# Tuning a nanobody against a bacterial GNAT acetyltransferase

Our target is a bacterial GNAT family N-acetyltransferase, or possibly one domain of it: MIEVTQNNRETKGEFSANFDGRPAGLMTYSWAGDDKIIIDHTEVEPAYNGKGVGKAMVYKAVEFARENNLKIIPLCPFAKATFQKNEDIRDVL

Here is the nanobody we start from: DVQLQASGGGSVQAGGSLRLSCVASQNIFENSPSGWYRQVPGSQRERVALILGDYIEYAGSVEGRFTISRDNAKNSIYLQMNNLKPEDSAVYYCRADSDRTYWGQGTQVTVSS

Modelled complex:
Amino acid sequence: MIEVTQNNRETKGEFSANFDGRPAGLMTYSWAGDDKIIIDHTEVEPAYNGKGVGKAMVYKAVEFARENNLKIIPLCPFAKATFQKNEDIRDVL
Amino acid sequence: DVQLQASGGGSVQAGGSLRLSCVASQNIFENSPSGWYRQVPGSQRERVALILGDYIEYAGSVEGRFTISRDNAKNSIYLQMNNLKPEDSAVYYCRADSDRTYWGQGTQVTVSS
Repeated sequence: MIEVTQNNRETKGEFSANFDGRPAGLMTYSWAGDDKIIIDHTEVEPAYNGKGVGKAMVYKAVEFARENNLKIIPLCPFAKATFQKNEDIRDVL
Repeated sequence: DVQLQASGGGSVQAGGSLRLSCVASQNIFENSPSGWYRQVPGSQRERVALILGDYIEYAGSVEGRFTISRDNAKNSIYLQMNNLKPEDSAVYYCRADSDRTYWGQGTQVTVSS
């Protein structure tokens, strides 16, 4: 079970993923003004590769953007690839 | 605490060029979203350029005419403004977003017809 939590701060934030209660991933972002966030880093613990941890964090960021009328700049390679593979989340680009 | 100092504003005829500089008191531009904003009296500040790492974005109104750059050795970002128009007249501010938002002091750019 993948649980994703968010820590949003004044100019930066992060999404943290647990897999079955254990730390599995981290995705950091920076605010660009008050209307955009830039996803600048994504990492997944190697033991949890291929289990959807990174995708879960990107989808949580999409949920956050939709709820707050934000746009996402997917700067890191993993985030870029996720948006390229999944048309259903491109509304926040 | 980080201090940003902007300079390079002035008066120029339409079609002219200016280069703005923003110097930080410490290494802040390398890993923090940074950019240039401008404000006309009575309006909100608008972002004209953003830089983070290799990512650069411009406002549509300045794209092709303005160029943002960063020199990490000098703790500086720059805005090269070419083919200036009267509507570019504004107070220009640099900004960086690290542990918190830092703004430079404004530098006036005035473009005459």

The site spans the target's strand residues K12, S30, W31, K36, I38, D40 and I73, and its loop residues E10, T11, A32, G33 and L75. We number each chain sequentially, without an antibody scheme. Every structure and every effect on binding here comes from computation, not experiment. Each design is built on, and compared with, the best so far, which we call the template.

## L to M at position 50, S to Y at position 98

This pair is predicted to diminish binding. In the template, L50 in CDR2 rests against the target's A32, and S98 in CDR3 makes a backbone hydrogen bond to the target's T11. The mutant cannot be placed reliably, and we cannot separate the two effects. We keep the starting design.

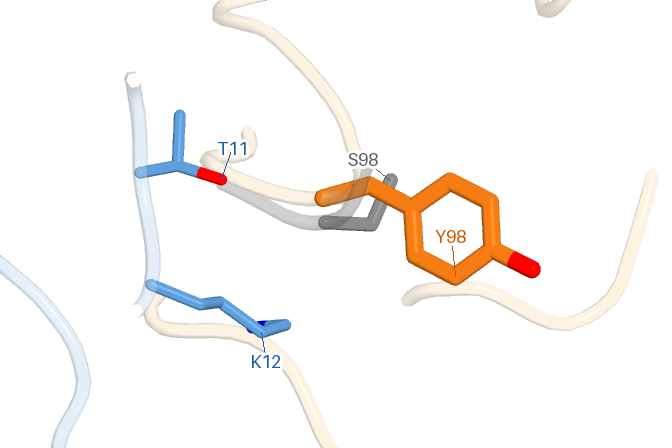
S to Y at position 98 near the target's T11 and K12, with the old side chain gray, the new one orange and target residues blue. Only one of the repeated predictions is pictured each time, with dashes for its possible hydrogen bonds; the text follows the consensus of the predictions, so the two can differ.

## E to I at position 57

Computed binding drops sharply. E57 in CDR2 forms a salt bridge with the target's K36, and the isoleucine design has no dependable pose. A hydrocarbon side chain cannot pair with lysine's charge, which probably explains the loss. E57 stays.

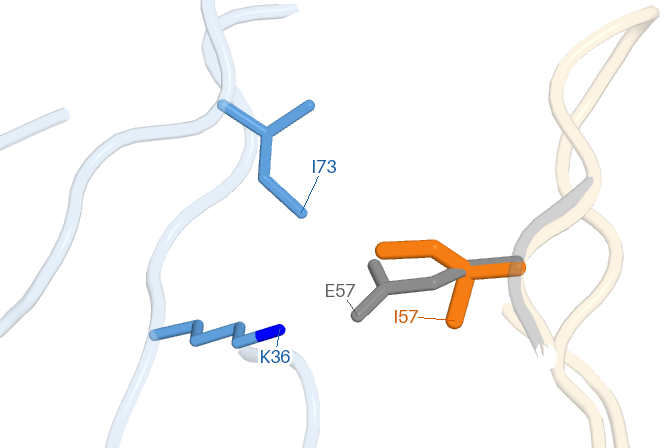
E to I at position 57, overlaid on the earlier pose, with the target's K36 and I73.

## P to V at position 33

This mutation is predicted to boost binding greatly. P33 in CDR1 sits against the target's S30, whereas valine only grazes S30, W31 and I38. Meanwhile, the nanobody's Y55 gains contact with I38. With so little direct contact, valine may work by letting its neighbors settle better. This becomes our template.

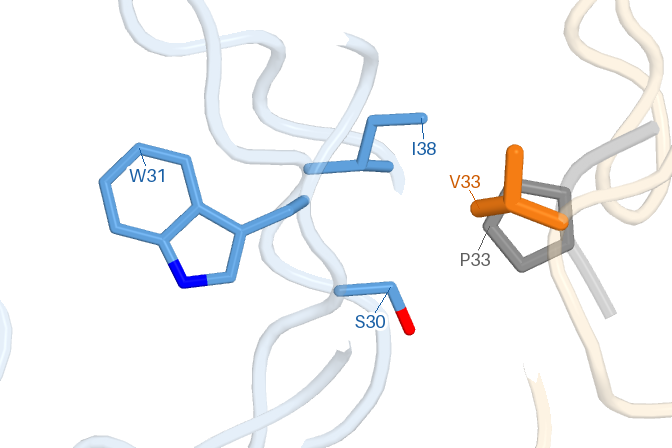
P to V at position 33, with the target's S30, W31 and I38.

## V to I at position 33

Here computed binding goes down a long way. Valine's light touch on the target's S30, W31 and I38 gives way to an uncertain pose. Isoleucine is just one carbon larger, so space may be tight. We keep valine.

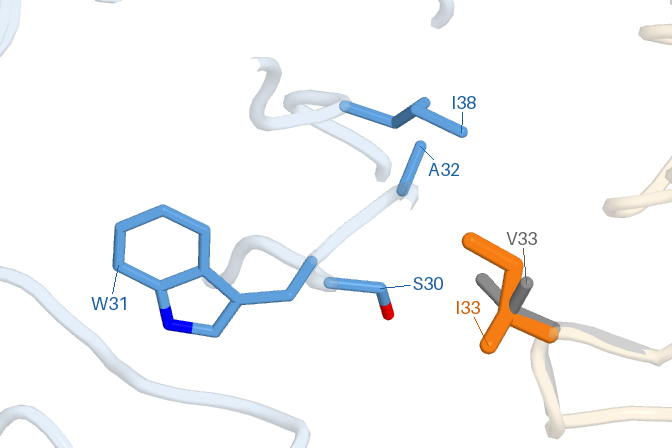
V to I at position 33, overlaid on the earlier pose, with the target's S30, W31, A32 and I38.

## E to Y at position 57, R to H at position 100

Together these are expected to hurt binding badly. We give up the salt bridge to the target's K36 and a CDR3 arginine that brushes its E10 and T11, and no reliable pose emerges. Losing E57 again is a plausible cause, though histidine may contribute. Neither mutation is kept.

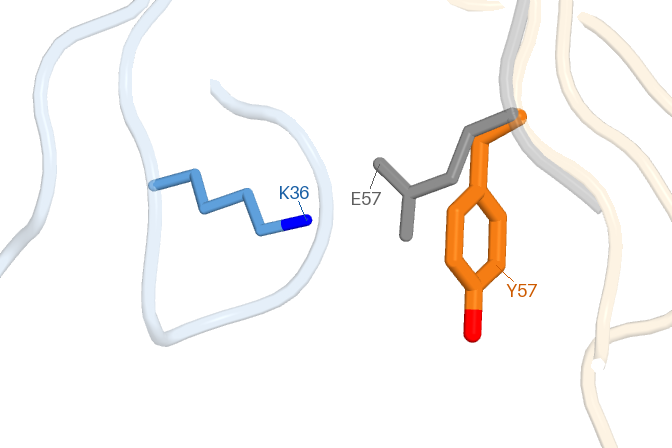
E to Y at position 57, overlaid on the earlier pose, with the target's K36.

## Y to F at position 55, S to T at position 98

The prediction is a large loss of binding. Y55 in CDR2 lies against the target's hydrophobic I38, I73 and L75, while the backbone of S98 bonds to T11. Removing a hydroxyl and adding a methyl sound modest, yet the pose becomes uncertain. Either could be responsible, and the template stands.

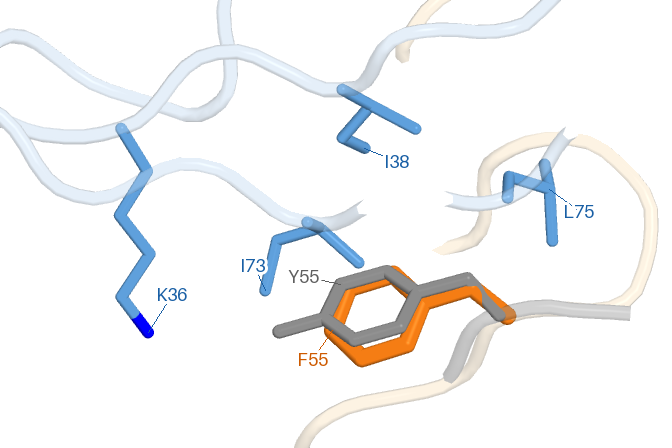
Y to F at position 55, overlaid on the earlier pose, with the target's K36, I38, I73 and L75.

## L to I at position 52, S to V at position 98

Computed binding falls steeply. L52 in CDR2 touches the target's I38 and L75, but isoleucine reaches only I38. Valine preserves the backbone bond to T11. Elsewhere, the nanobody's V33 gains contact with A32, while its Y55 loses I38. Poorer hydrophobic packing could explain this, although neither mutation is isolated. We discard both.

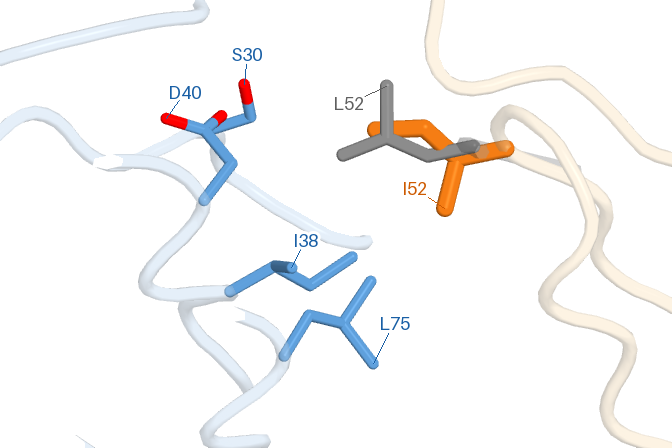
L to I at position 52, with the target's S30, I38, D40 and L75.

## V to P at position 33, T to I at position 101

This combination is predicted to diminish binding greatly. In the template, V33 skims the target's S30, W31 and I38, and T101 in CDR3 skims E10 and T11. The mutant's placement is unreliable. Restoring proline undoes our earlier gain and might be enough to explain the loss, leaving isoleucine's effect unknown. The template stays.

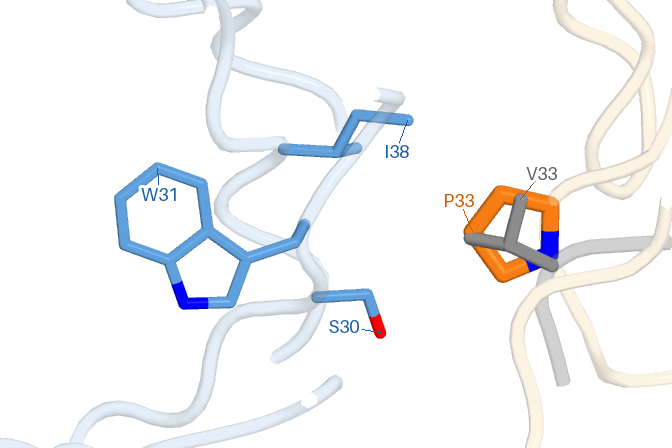
V to P at position 33, with the target's S30, W31 and I38.

## S to K at position 98

Computed binding is essentially unchanged. Lysine makes the same hydrogen bond to the target's T11 as serine. That bond uses the backbone, which may be why such a different side chain is tolerated. We stay with serine.

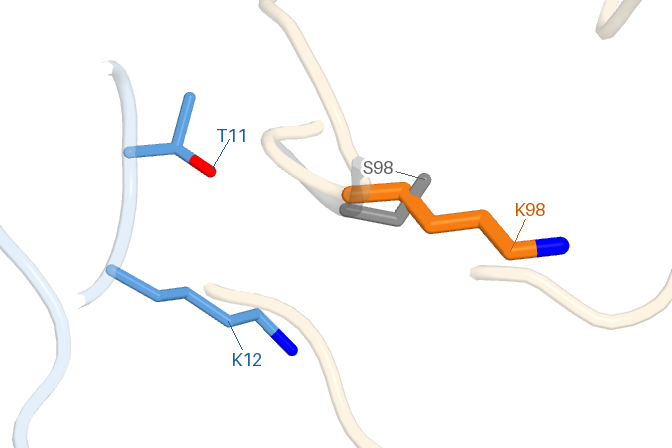
S to K at position 98, with the target's T11 and K12.

## S to G at position 98

Glycine is expected to help binding. The backbone bond to the target's T11 persists, and the nanobody's S32 in CDR1 gains a hydrogen bond to K12. Glycine's flexibility perhaps lets the loops fit more closely. We carry it forward.

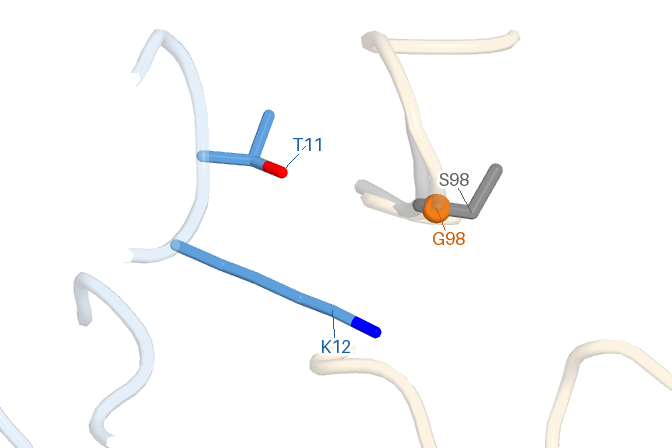
S to G at position 98, with the target's T11 and K12.

## G to K at position 53, T to H at position 101

With these two, computed binding goes up. G53 in CDR2 has no stable target contact, whereas lysine hydrogen-bonds to the backbone of the target's D40. T101, which in this template makes a backbone hydrogen bond to E10, becomes a histidine lying against T11. Either new contact could supply the gain, and both mutations enter the template.

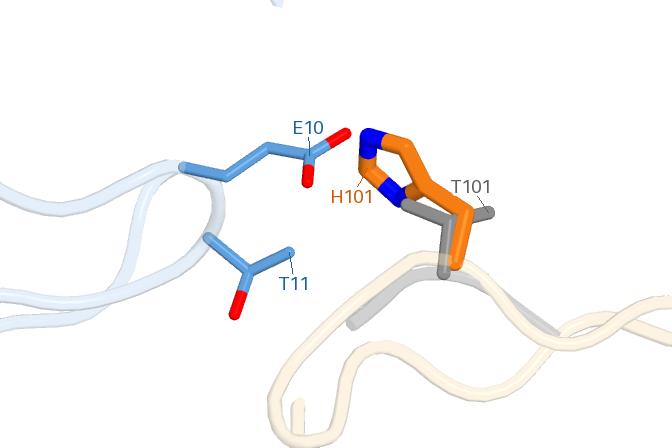
T to H at position 101, with the target's E10 and T11.

## S to Y at position 32

Tyrosine is predicted to diminish binding. It leans against the target's K12 where serine makes a hydrogen bond, and the nanobody's N31 also loses its backbone bond to K12. The ring's contact apparently cannot repay those polar interactions, so S32 stays.

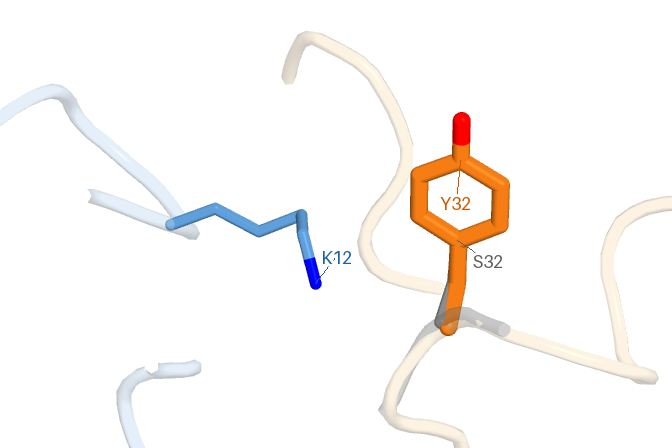
S to Y at position 32, with the target's K12.

## R to K at position 100

We see no real change in computed binding. Lysine keeps the positive charge and, like arginine, only brushes the target's E10 and T11. The template is unchanged.

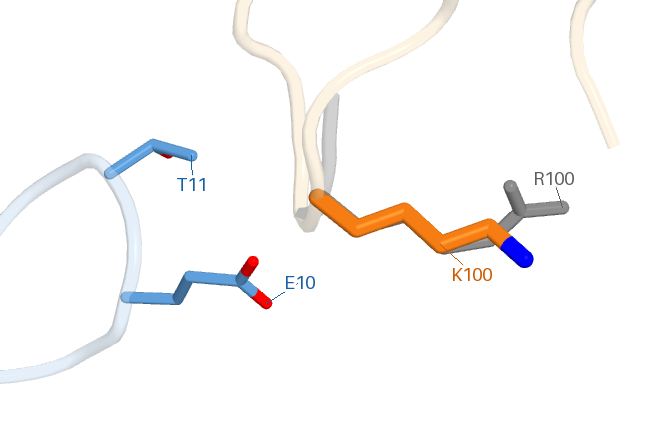
R to K at position 100, with the target's E10 and T11.

## R to A at position 100

Again, computed binding holds about level. Alanine has the same faint contact with the target's E10 and T11, and the nanobody's H101 picks up contact with E10. Neither length nor charge seems important at position 100. We retain arginine.

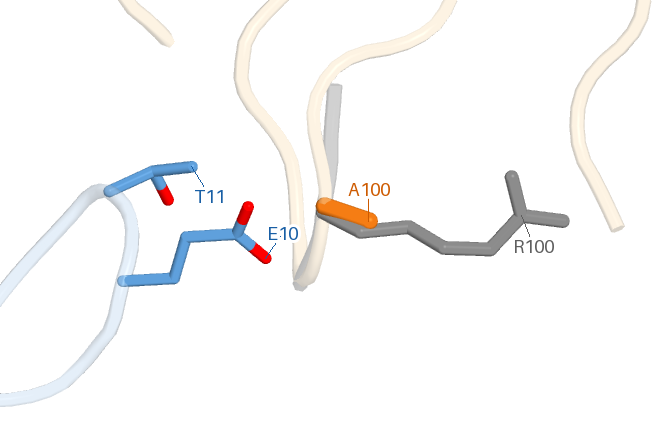
R to A at position 100, with the target's E10 and T11.

## Y to D at position 55

Aspartate is expected to hurt binding severely. Tyrosine covers the target's I38, I73 and L75, while the mutant finds no trustworthy pose. A short, charged side chain is probably a poor match for that greasy surface. Y55 remains.

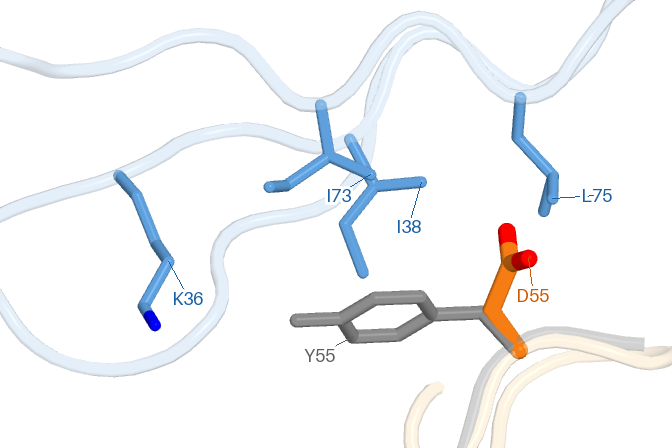
Y to D at position 55, overlaid on the earlier pose, with the target's K36, I38, I73 and L75.

## D to K at position 97

Computed binding goes down sharply. Yet lysine keeps this CDR3 position's contact with the target's T11 and adds a hydrogen bond to the backbone of W31, while the nanobody's H101 gains contact with E10. The contacts do not explain the loss, though the charge reversal may matter. We keep D97.

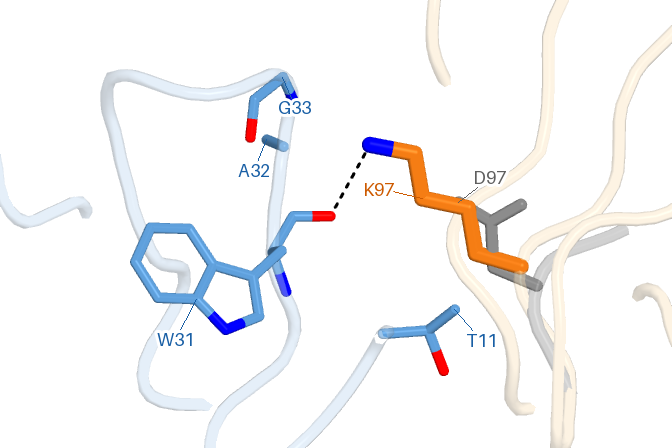
D to K at position 97, with the target's T11, W31, A32 and G33.

## What this target wants

Our best design carries P to V at position 33, G to K at position 53, S to G at position 98 and T to H at position 101. Its modelled interface is confident, and its predicted binding is far better than at the start.

Its sequence is: DVQLQASGGGSVQAGGSLRLSCVASQNIFENSVSGWYRQVPGSQRERVALILKDYIEYAGSVEGRFTISRDNAKNSIYLQMNNLKPEDSAVYYCRADGDRHYWGQGTQVTVSS

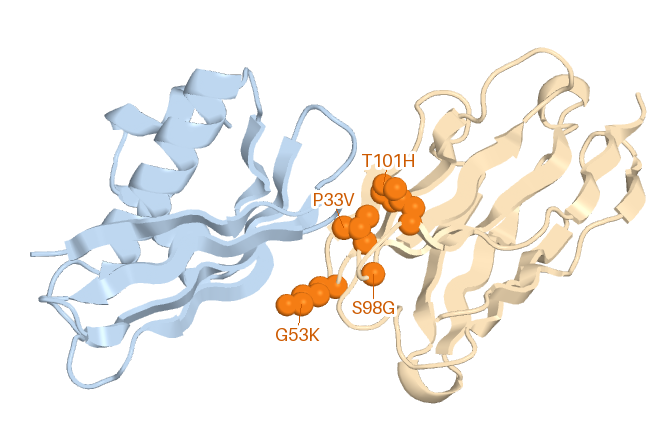
The final complex, with the target pale blue, the nanobody pale orange and side chains that differ from the start as orange spheres.

The predictions favor a CDR2 that combines hydrophobic packing with an acidic side chain. Y55 covers the target's I38, I73 and L75, L52 meets I38 and D40, L50 rests on A32, and E57 pairs with K36. K53 adds a hydrogen bond to the backbone of D40, though its benefit is seen only together with H101.

In CDR1, they favor valine over proline or isoleucine at position 33, and a small polar serine at 32, which joins N31 in bonding to the target's K12. In CDR3, they favor D97, G98 and H101 along the target's T11, while position 100 accepts arginine, lysine or alanine.

They argue against removing the acid at 57, putting aspartate at 55, a bulky ring at 32 or lysine at 97, even when a mutation brings new contacts.